Reading a nanobody interface through its side chains

A phenylalanine sits on a loop near the end of the ubiquitin Mut7-C domain-containing protein from Clostridia, just ahead of the pair of glycines that closes the sequence used here. That protein was the target for a series of nanobody candidates, each made by a script that swapped residues in the baseline, the best design up to that point. All structures and binding outcomes here were predicted by a model, and none was measured at the bench.

Target sequence: MKIGVEVNDFFKRYGSRVGKFELEIEKNTDVLTLLQKLNIPADKVGFVIVNQKKVDNTYIFSDNDSVYITPFATGG

Starting nanobody: QVQLQESGGGLVQAGGSLRLSCAASGFTLSYYYNGWYRQAPGKEREFVAAIDTRDRTEYADSVKGRFTISRDNAKNTVYLQMNSLKPEDTAVYYCAADRVRDDIYYQYWGQGTQVTVSS

Predicted structure:
Amino acid sequence: MKIGVEVNDFFKRYGSRVGKFELEIEKNTDVLTLLQKLNIPADKVGFVIVNQKKVDNTYIFSDNDSVYITPFATGG
Amino acid sequence: QVQLQESGGGLVQAGGSLRLSCAASGFTLSYYYNGWYRQAPGKEREFVAAIDTRDRTEYADSVKGRFTISRDNAKNTVYLQMNSLKPEDTAVYYCAADRVRDDIYYQYWGQGTQVTVSS
């Protein structure tokens, strides 16, 4: 299945895949698996946003999800 | 009526300085994660600097030691002080404000201000 992914350019410092791209993933792929595939250190992620809603690490992607990964957790 | 408006861009010679401002209206900037991004012609937008709600700062490696982000809560404004400017800093600079509230992601962008650094 395919998802749209945008990774904040901040993650370039970790050798992560950054920017905007489409990605083919297997069914039942969760957020942690995606982060590992993209070489994104999970402890440096502030939010994972799917279709404009915050999700946690156990969220399982659906076909055509729009995913944004950002280091910027708000302090509140 | 939420708006971010950048100002302070312009033409400057290499080695020079500029200070960008990003004024918010319709919301309180200190509740948001505030960032500066830039986009050069033909390139992807890239992260420059950010300041969180507890005044902790982050910088892209390419600007560390030259740029400083700050916030003035009384003026509801975020600044980017850019020193020792180089031609590769030439870009449109965008201000952004990010927040999650009740699991909903909110993001606002300014319209951008041009910075041109001549050699």

In the starting model, that phenylalanine, Phe72, lay against the binder's Tyr33, Phe47 and Ala50. The binder's third variable loop, CDR3, ran alongside a target strand, making backbone hydrogen bonds to its Gln52 and Lys54.

The first candidate was Y33G/D98E. The binder's Tyr33, in CDR1, rested on target Phe72, while Asp98, in CDR3, had no lasting contact. The modelled interface improved, and this became the baseline. The Gly33 backbone hydrogen-bonded to target Thr74, and Glu98 grazed target Tyr68, Thr70, Phe72 and Thr74. Binder Val100 also gained backbone hydrogen bonds to target Thr74 and Gly76. Removing a bulky ring may have let the target's tail settle closer, though neither swap was tested alone.

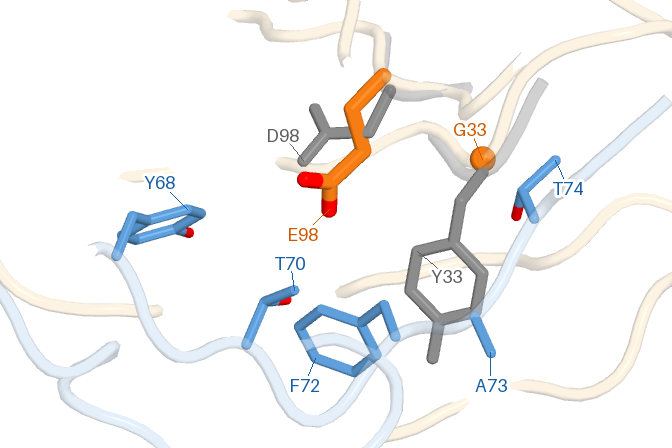
Y33G/D98E, with old side chains in gray, new ones in orange, and target residues including Tyr68, Phe72 and Thr74 in blue. Only one of the repeated predictions is pictured each time, with dashes for its possible hydrogen bonds; the discussion ignores those that don't recur across predictions.

E58V/Y105D came next. Glu58, in CDR2, lay against target Phe10 and Phe72 and formed a salt bridge with Arg13; Tyr105, in CDR3, covered target Ile49, Gln52 and Tyr68. Predicted binding was sharply reduced, and the model could not place the nanobody reliably. Losing a charge pair and putting a carboxylate on a largely nonpolar patch could each have contributed.

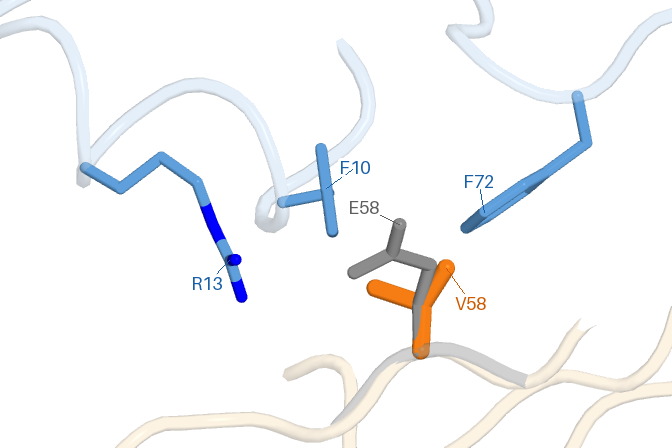
E58V laid onto the baseline's pose, beside target Phe10, Arg13 and Phe72.

E58L/V100K replaced the same glutamate along with CDR3's Val100, whose side chain nestled against the target's Phe47 and Lys54. The pair was predicted to be strongly deleterious. No dependable pose emerged, but leucine cannot form a salt bridge, and the new lysine may have been repelled by target Lys54.

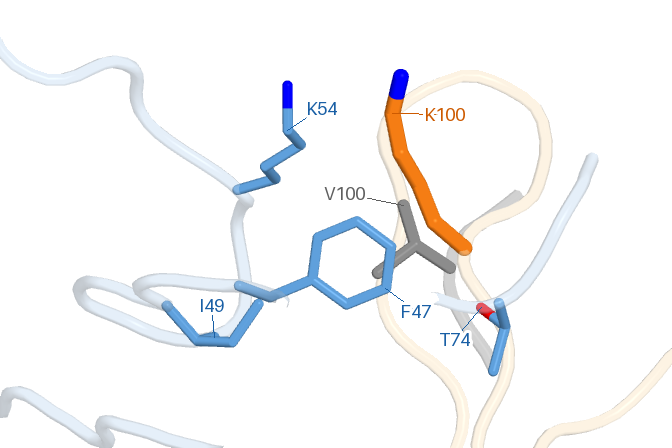
V100K among target Phe47, Ile49, Lys54 and Thr74.

Y105F removed only the hydroxyl from the ring lying on target Ile49, Gln52 and Tyr68. It was predicted to be beneficial and was carried forward. Phe105 kept the tyrosine's contacts, while binder Glu98 gained a hydrogen bond to target Tyr68 and the framework's Arg45 made salt bridges with target Glu6 and Asp9. The less polar ring probably suited this patch better, perhaps letting its neighbors adjust.

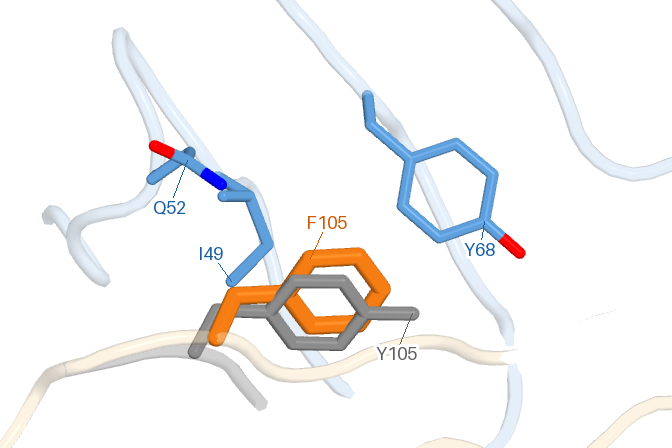
Y105F beside target Ile49, Gln52 and Tyr68.

E98D/I104R altered two CDR3 residues. By now Glu98 hydrogen-bonded to target Tyr68 and Thr70, and Ile104 leaned on target Lys53. The modelled interface deteriorated badly. Asp98 only brushed target Tyr68 and Thr74, and Arg104 scarcely reached target Gln52. Aspartate, one carbon shorter, probably lacked the reach for those hydrogen bonds, and arginine may have been unwelcome beside a lysine.

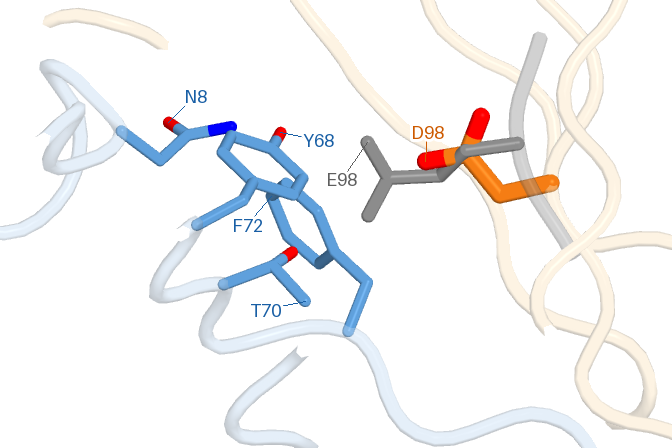
E98D with target Asn8, Tyr68, Thr70 and Phe72.

In V100T/I104L, the swaps fell on the valine against target Phe47 and Lys54 and the isoleucine against target Lys53. Predicted binding was greatly reduced. Both new side chains kept those partners, but Thr100 hydrogen-bonded differently to target Thr74 and lacked the backbone bond to Gly76. Its hydroxyl may have disturbed the target's tail, although the contacts only partly explain so large a loss, and the leucine may share the blame.

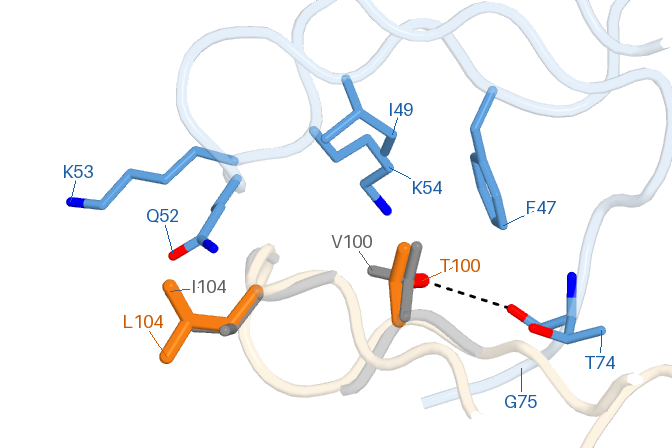
V100T/I104L amid target residues including Phe47, Lys53, Lys54 and Thr74.

G33T/Q107I changed Gly33, now only skimming target Thr74, and CDR3's Gln107, which lightly touched target Tyr68. The combination was predicted to be neutral, so the baseline stayed. Thr33 rested on target Phe72 and hydrogen-bonded to Thr74, whereas Ile107 found no steady partner and binder Arg45 lost its bridge to target Asp9. Gains and losses may have cancelled.

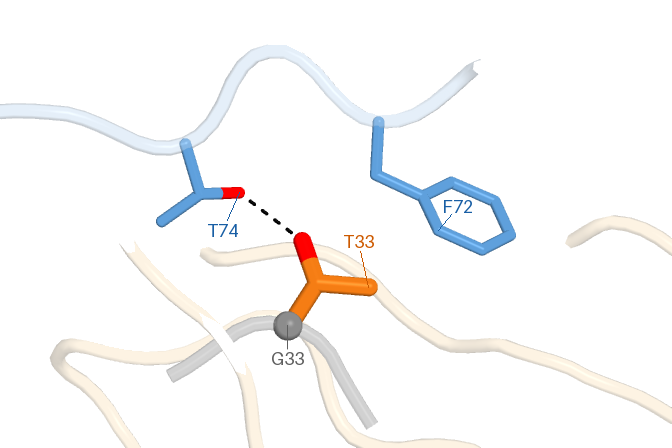
G33T next to target Phe72 and Thr74.

E98F/R99S exchanged the glutamate bonded to target Tyr68 and Thr70 and its CDR3 neighbor Arg99, which grazed target Thr74 and Gly76. This was predicted to be very harmful, leaving no trustworthy pose. A phenyl ring cannot supply glutamate's hydrogen bonds, which is one plausible cause, but the lost arginine could also have mattered.

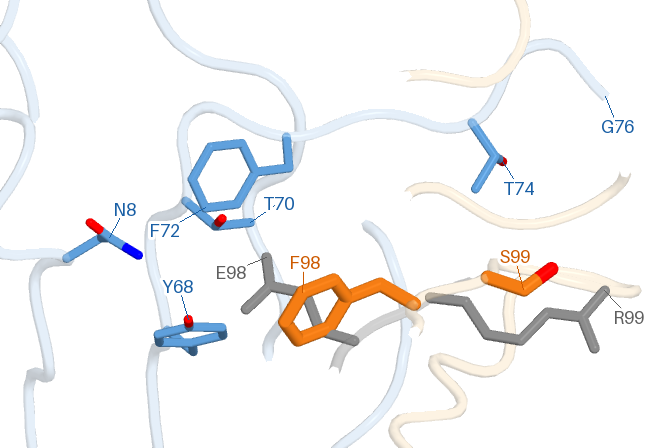
E98F/R99S near target Tyr68, Thr70, Thr74 and Gly76.

R99S/F105S put serine in place of both that arginine and the ring covering target Ile49, Gln52 and Tyr68. The modelled interface deteriorated severely, and the nanobody's placement became uncertain. A small polar side chain would probably leave much of the ring's patch bare, though this candidate could not separate the two swaps.

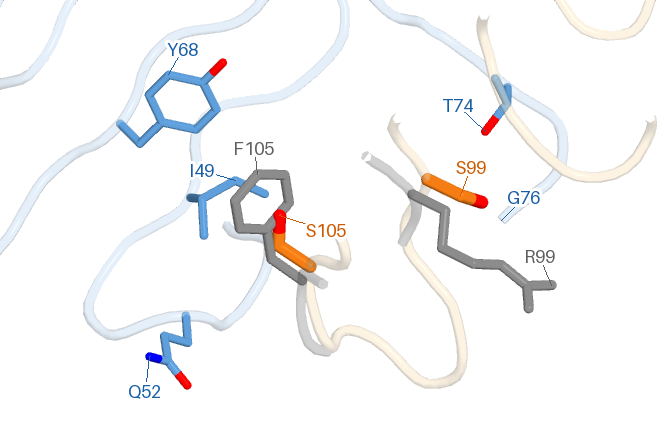
R99S/F105S with target Ile49, Gln52, Tyr68, Thr74 and Gly76.

Q107R changed just the glutamine at the edge of target Tyr68. Predicted binding was essentially unchanged, and the baseline was retained. Arg107 lay against Tyr68, hydrogen-bonded to it and formed a salt bridge with target Glu6. Such polar contacts may have repaid little more than the cost of shedding water and ordering a flexible side chain.

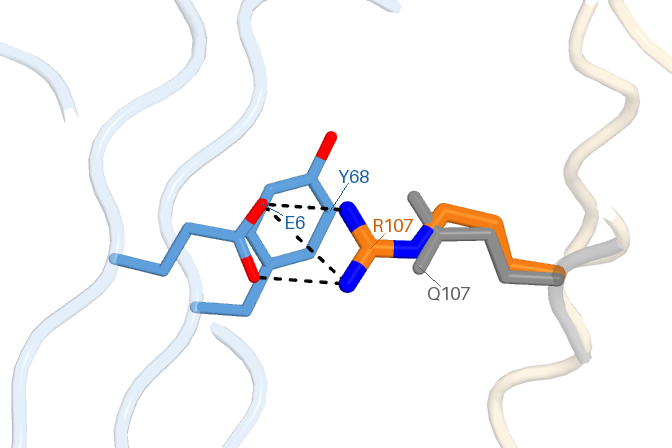
Q107R alongside target Glu6 and Tyr68.

F105Y/Q107F restored the hydroxyl to the ring on target Ile49, Gln52 and Tyr68, and replaced the glutamine grazing Tyr68. Together they were predicted to be highly deleterious. Tyr105 held the same contacts, Phe107 made no stable ones, and binder Glu98 lost its hydrogen bond to target Tyr68. That bond had appeared with Y105F, suggesting that the hydroxyl interfered with it, and Phe107 may have added a cost of its own.

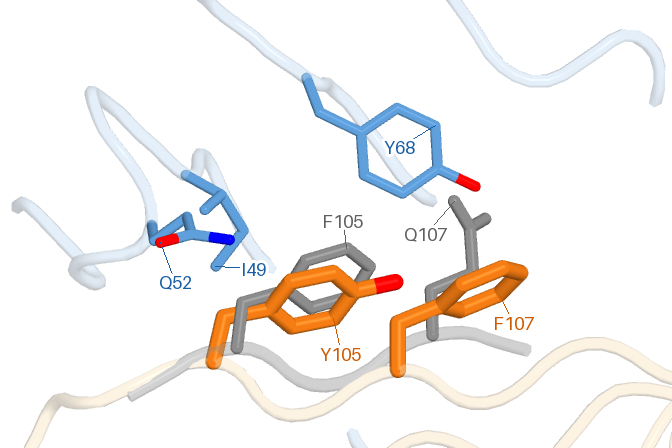
F105Y/Q107F near target Ile49, Gln52 and Tyr68.

D52F/F105N involved the binder's Asp52, a CDR2 residue in faint contact with target Thr74, and again the ring over target Ile49, Gln52 and Tyr68. Predicted binding was much reduced, with no reliable pose to inspect. Asparagine was probably too small and polar to stand in for the ring, while the effect of added bulk in CDR2 remained unknown.

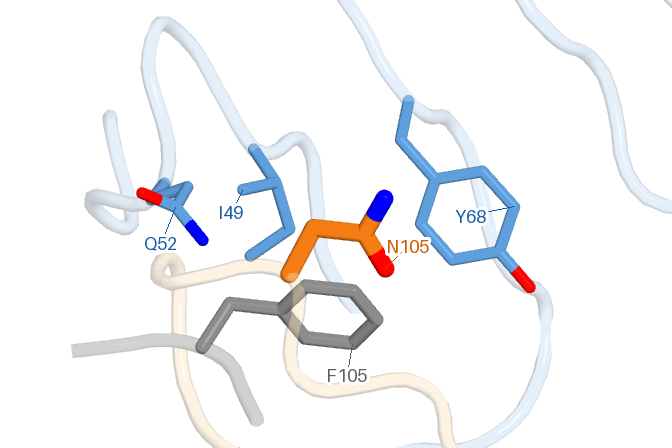
F105N laid onto the baseline's pose, with target Ile49, Gln52 and Tyr68.

R99E reversed the charge of a residue that only brushed target Thr74 and Gly76. The modelled interface deteriorated markedly. Glu99 still grazed Thr74, but in the binder's framework Tyr37 lost its hydrogen bond to target Asn8, and Arg45 its salt bridges to target Glu6 and Asp9. Local contacts did not explain this. Arg99 may have helped shape a CDR3 already rich in acidic residues, and with it the seating of the whole nanobody.

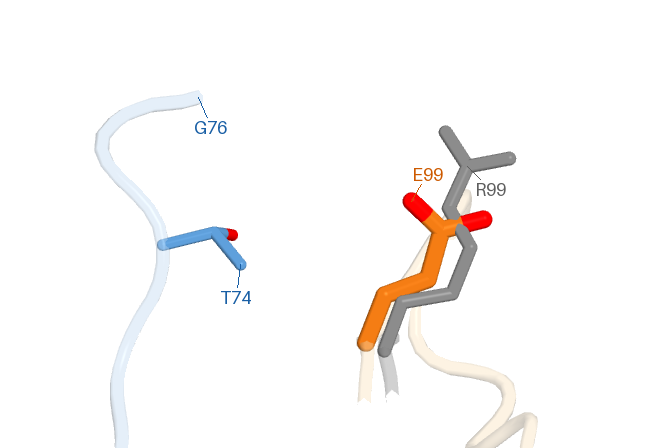
R99E beside target Thr74 and Gly76.

F105S, now on its own, removed the ring from target Ile49, Gln52 and Tyr68. The swap was predicted to be very harmful. Ser105 kept the backbone hydrogen bond to Gln52 and still touched Ile49, but no longer packed against Gln52 or Tyr68. Backbone pairing was apparently not enough without a broad side chain over the patch.

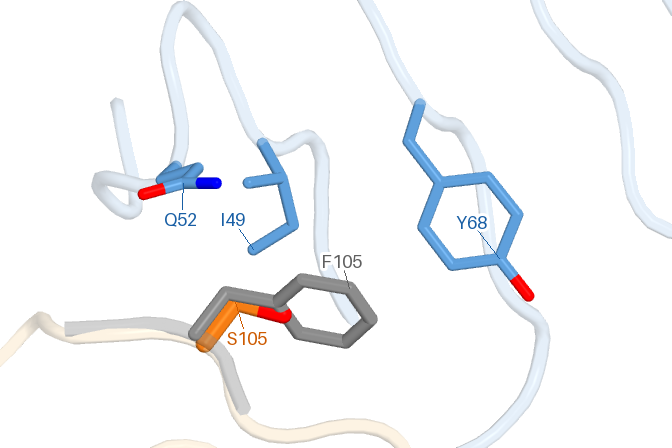
F105S with target Ile49, Gln52 and Tyr68.

E58Y/V100S replaced the glutamate that met target Phe10 and Arg13 and the valine that met target Phe47 and Lys54. Predicted binding was steeply reduced, and the model settled on no convincing arrangement. The likely costs were the salt bridge and valine's nonpolar surface, in unknown proportion.

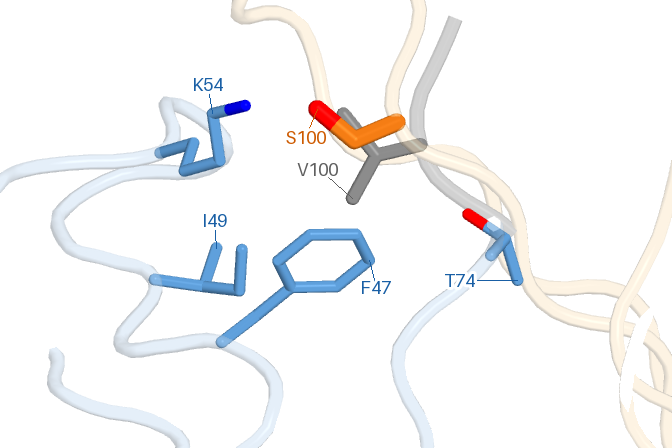
V100S among target Phe47, Ile49, Lys54 and Thr74.

E98A/Q107L changed two binder residues around target Tyr68, the glutamate hydrogen-bonded to it and the glutamine skimming it. The modelled interface deteriorated greatly. Ala98 barely reached target Thr74, and Leu107 had no lasting contact. Further along CDR3, Asp103 lost its salt bridge to target Lys54 and Val100 its backbone bond to target Thr74. Glu98 may have been steadying the loop, though the leucine's part was not isolated.

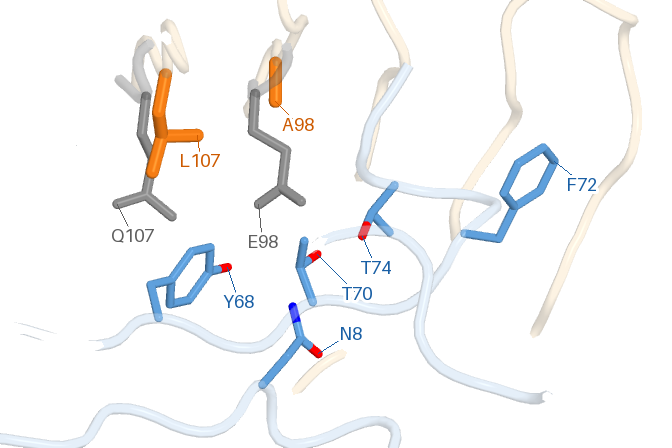
E98A/Q107L near target Tyr68, Thr70, Phe72 and Thr74.

G33T/Q107R revisited the glycine grazing target Thr74 and the glutamine grazing target Tyr68. The pair was predicted to be helpful and became the baseline. Thr33 packed against target Phe72 and hydrogen-bonded to Thr74, while Arg107 lay on target Tyr68 and bridged to Glu6. Binder Arg45 gave up its bridges to target Glu6 and Asp9. Since Q107R had been neutral alone, as had G33T alongside Q107I, modest gains may have added up here.

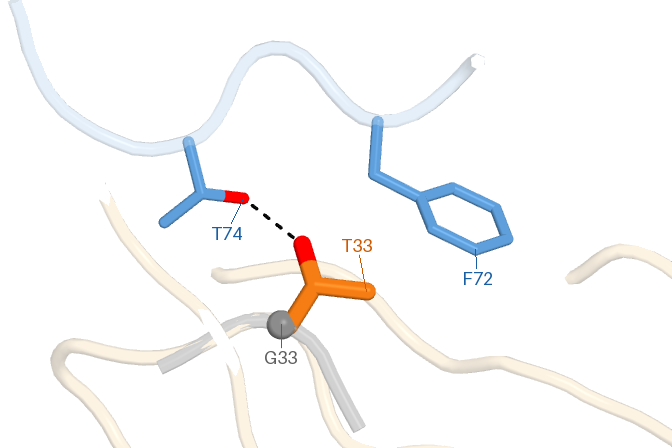
G33T beside target Phe72 and Thr74.

That candidate was the best overall. It carried Y33T/D98E/Y105F/Q107R relative to the start, its interface was modelled with confidence, and its predicted binding was greatly improved.

Final nanobody: QVQLQESGGGLVQAGGSLRLSCAASGFTLSYYTNGWYRQAPGKEREFVAAIDTRDRTEYADSVKGRFTISRDNAKNTVYLQMNSLKPEDTAVYYCAAERVRDDIFYRYWGQGTQVTVSS

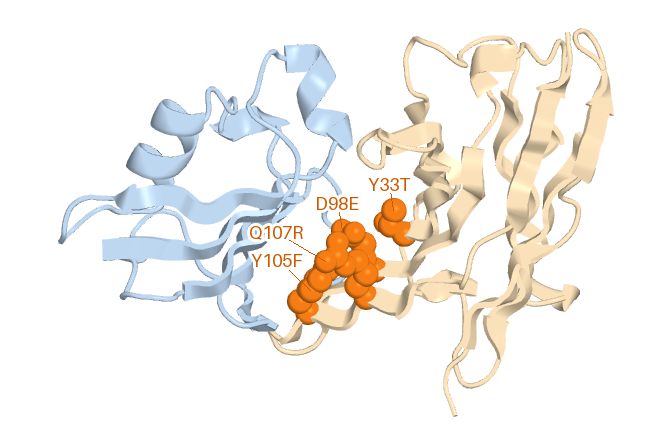
The whole final complex, with the target in pale blue, the binder in pale orange and the side chains that differ from the start as orange spheres.

The predictions favor a binder whose CDR3 pairs its backbone with the target's Gln52 to Lys54 strand and with its tail. On that loop they favor phenylalanine at 105, over target Ile49 and Tyr68, and arginine rather than glutamate at 99, both supported by single swaps. Paired swaps point to glutamate at 98, long enough to reach target Tyr68 and Thr70, and to nonpolar, branched valine at 100 and isoleucine at 104.

Around target Phe10 and Phe72, the favored design keeps its own Phe47 and Ala50, which were never varied, and a glutamate at 58 to meet target Arg13. A compact, hydrogen-bonding threonine at binder position 33 is favored together with an arginine at 107 facing target Glu6. The models argue most directly against a small polar residue at binder position 105 and a negative charge at 99, and less directly against shortening Glu98, making Val100 polar or removing the charge of Glu58.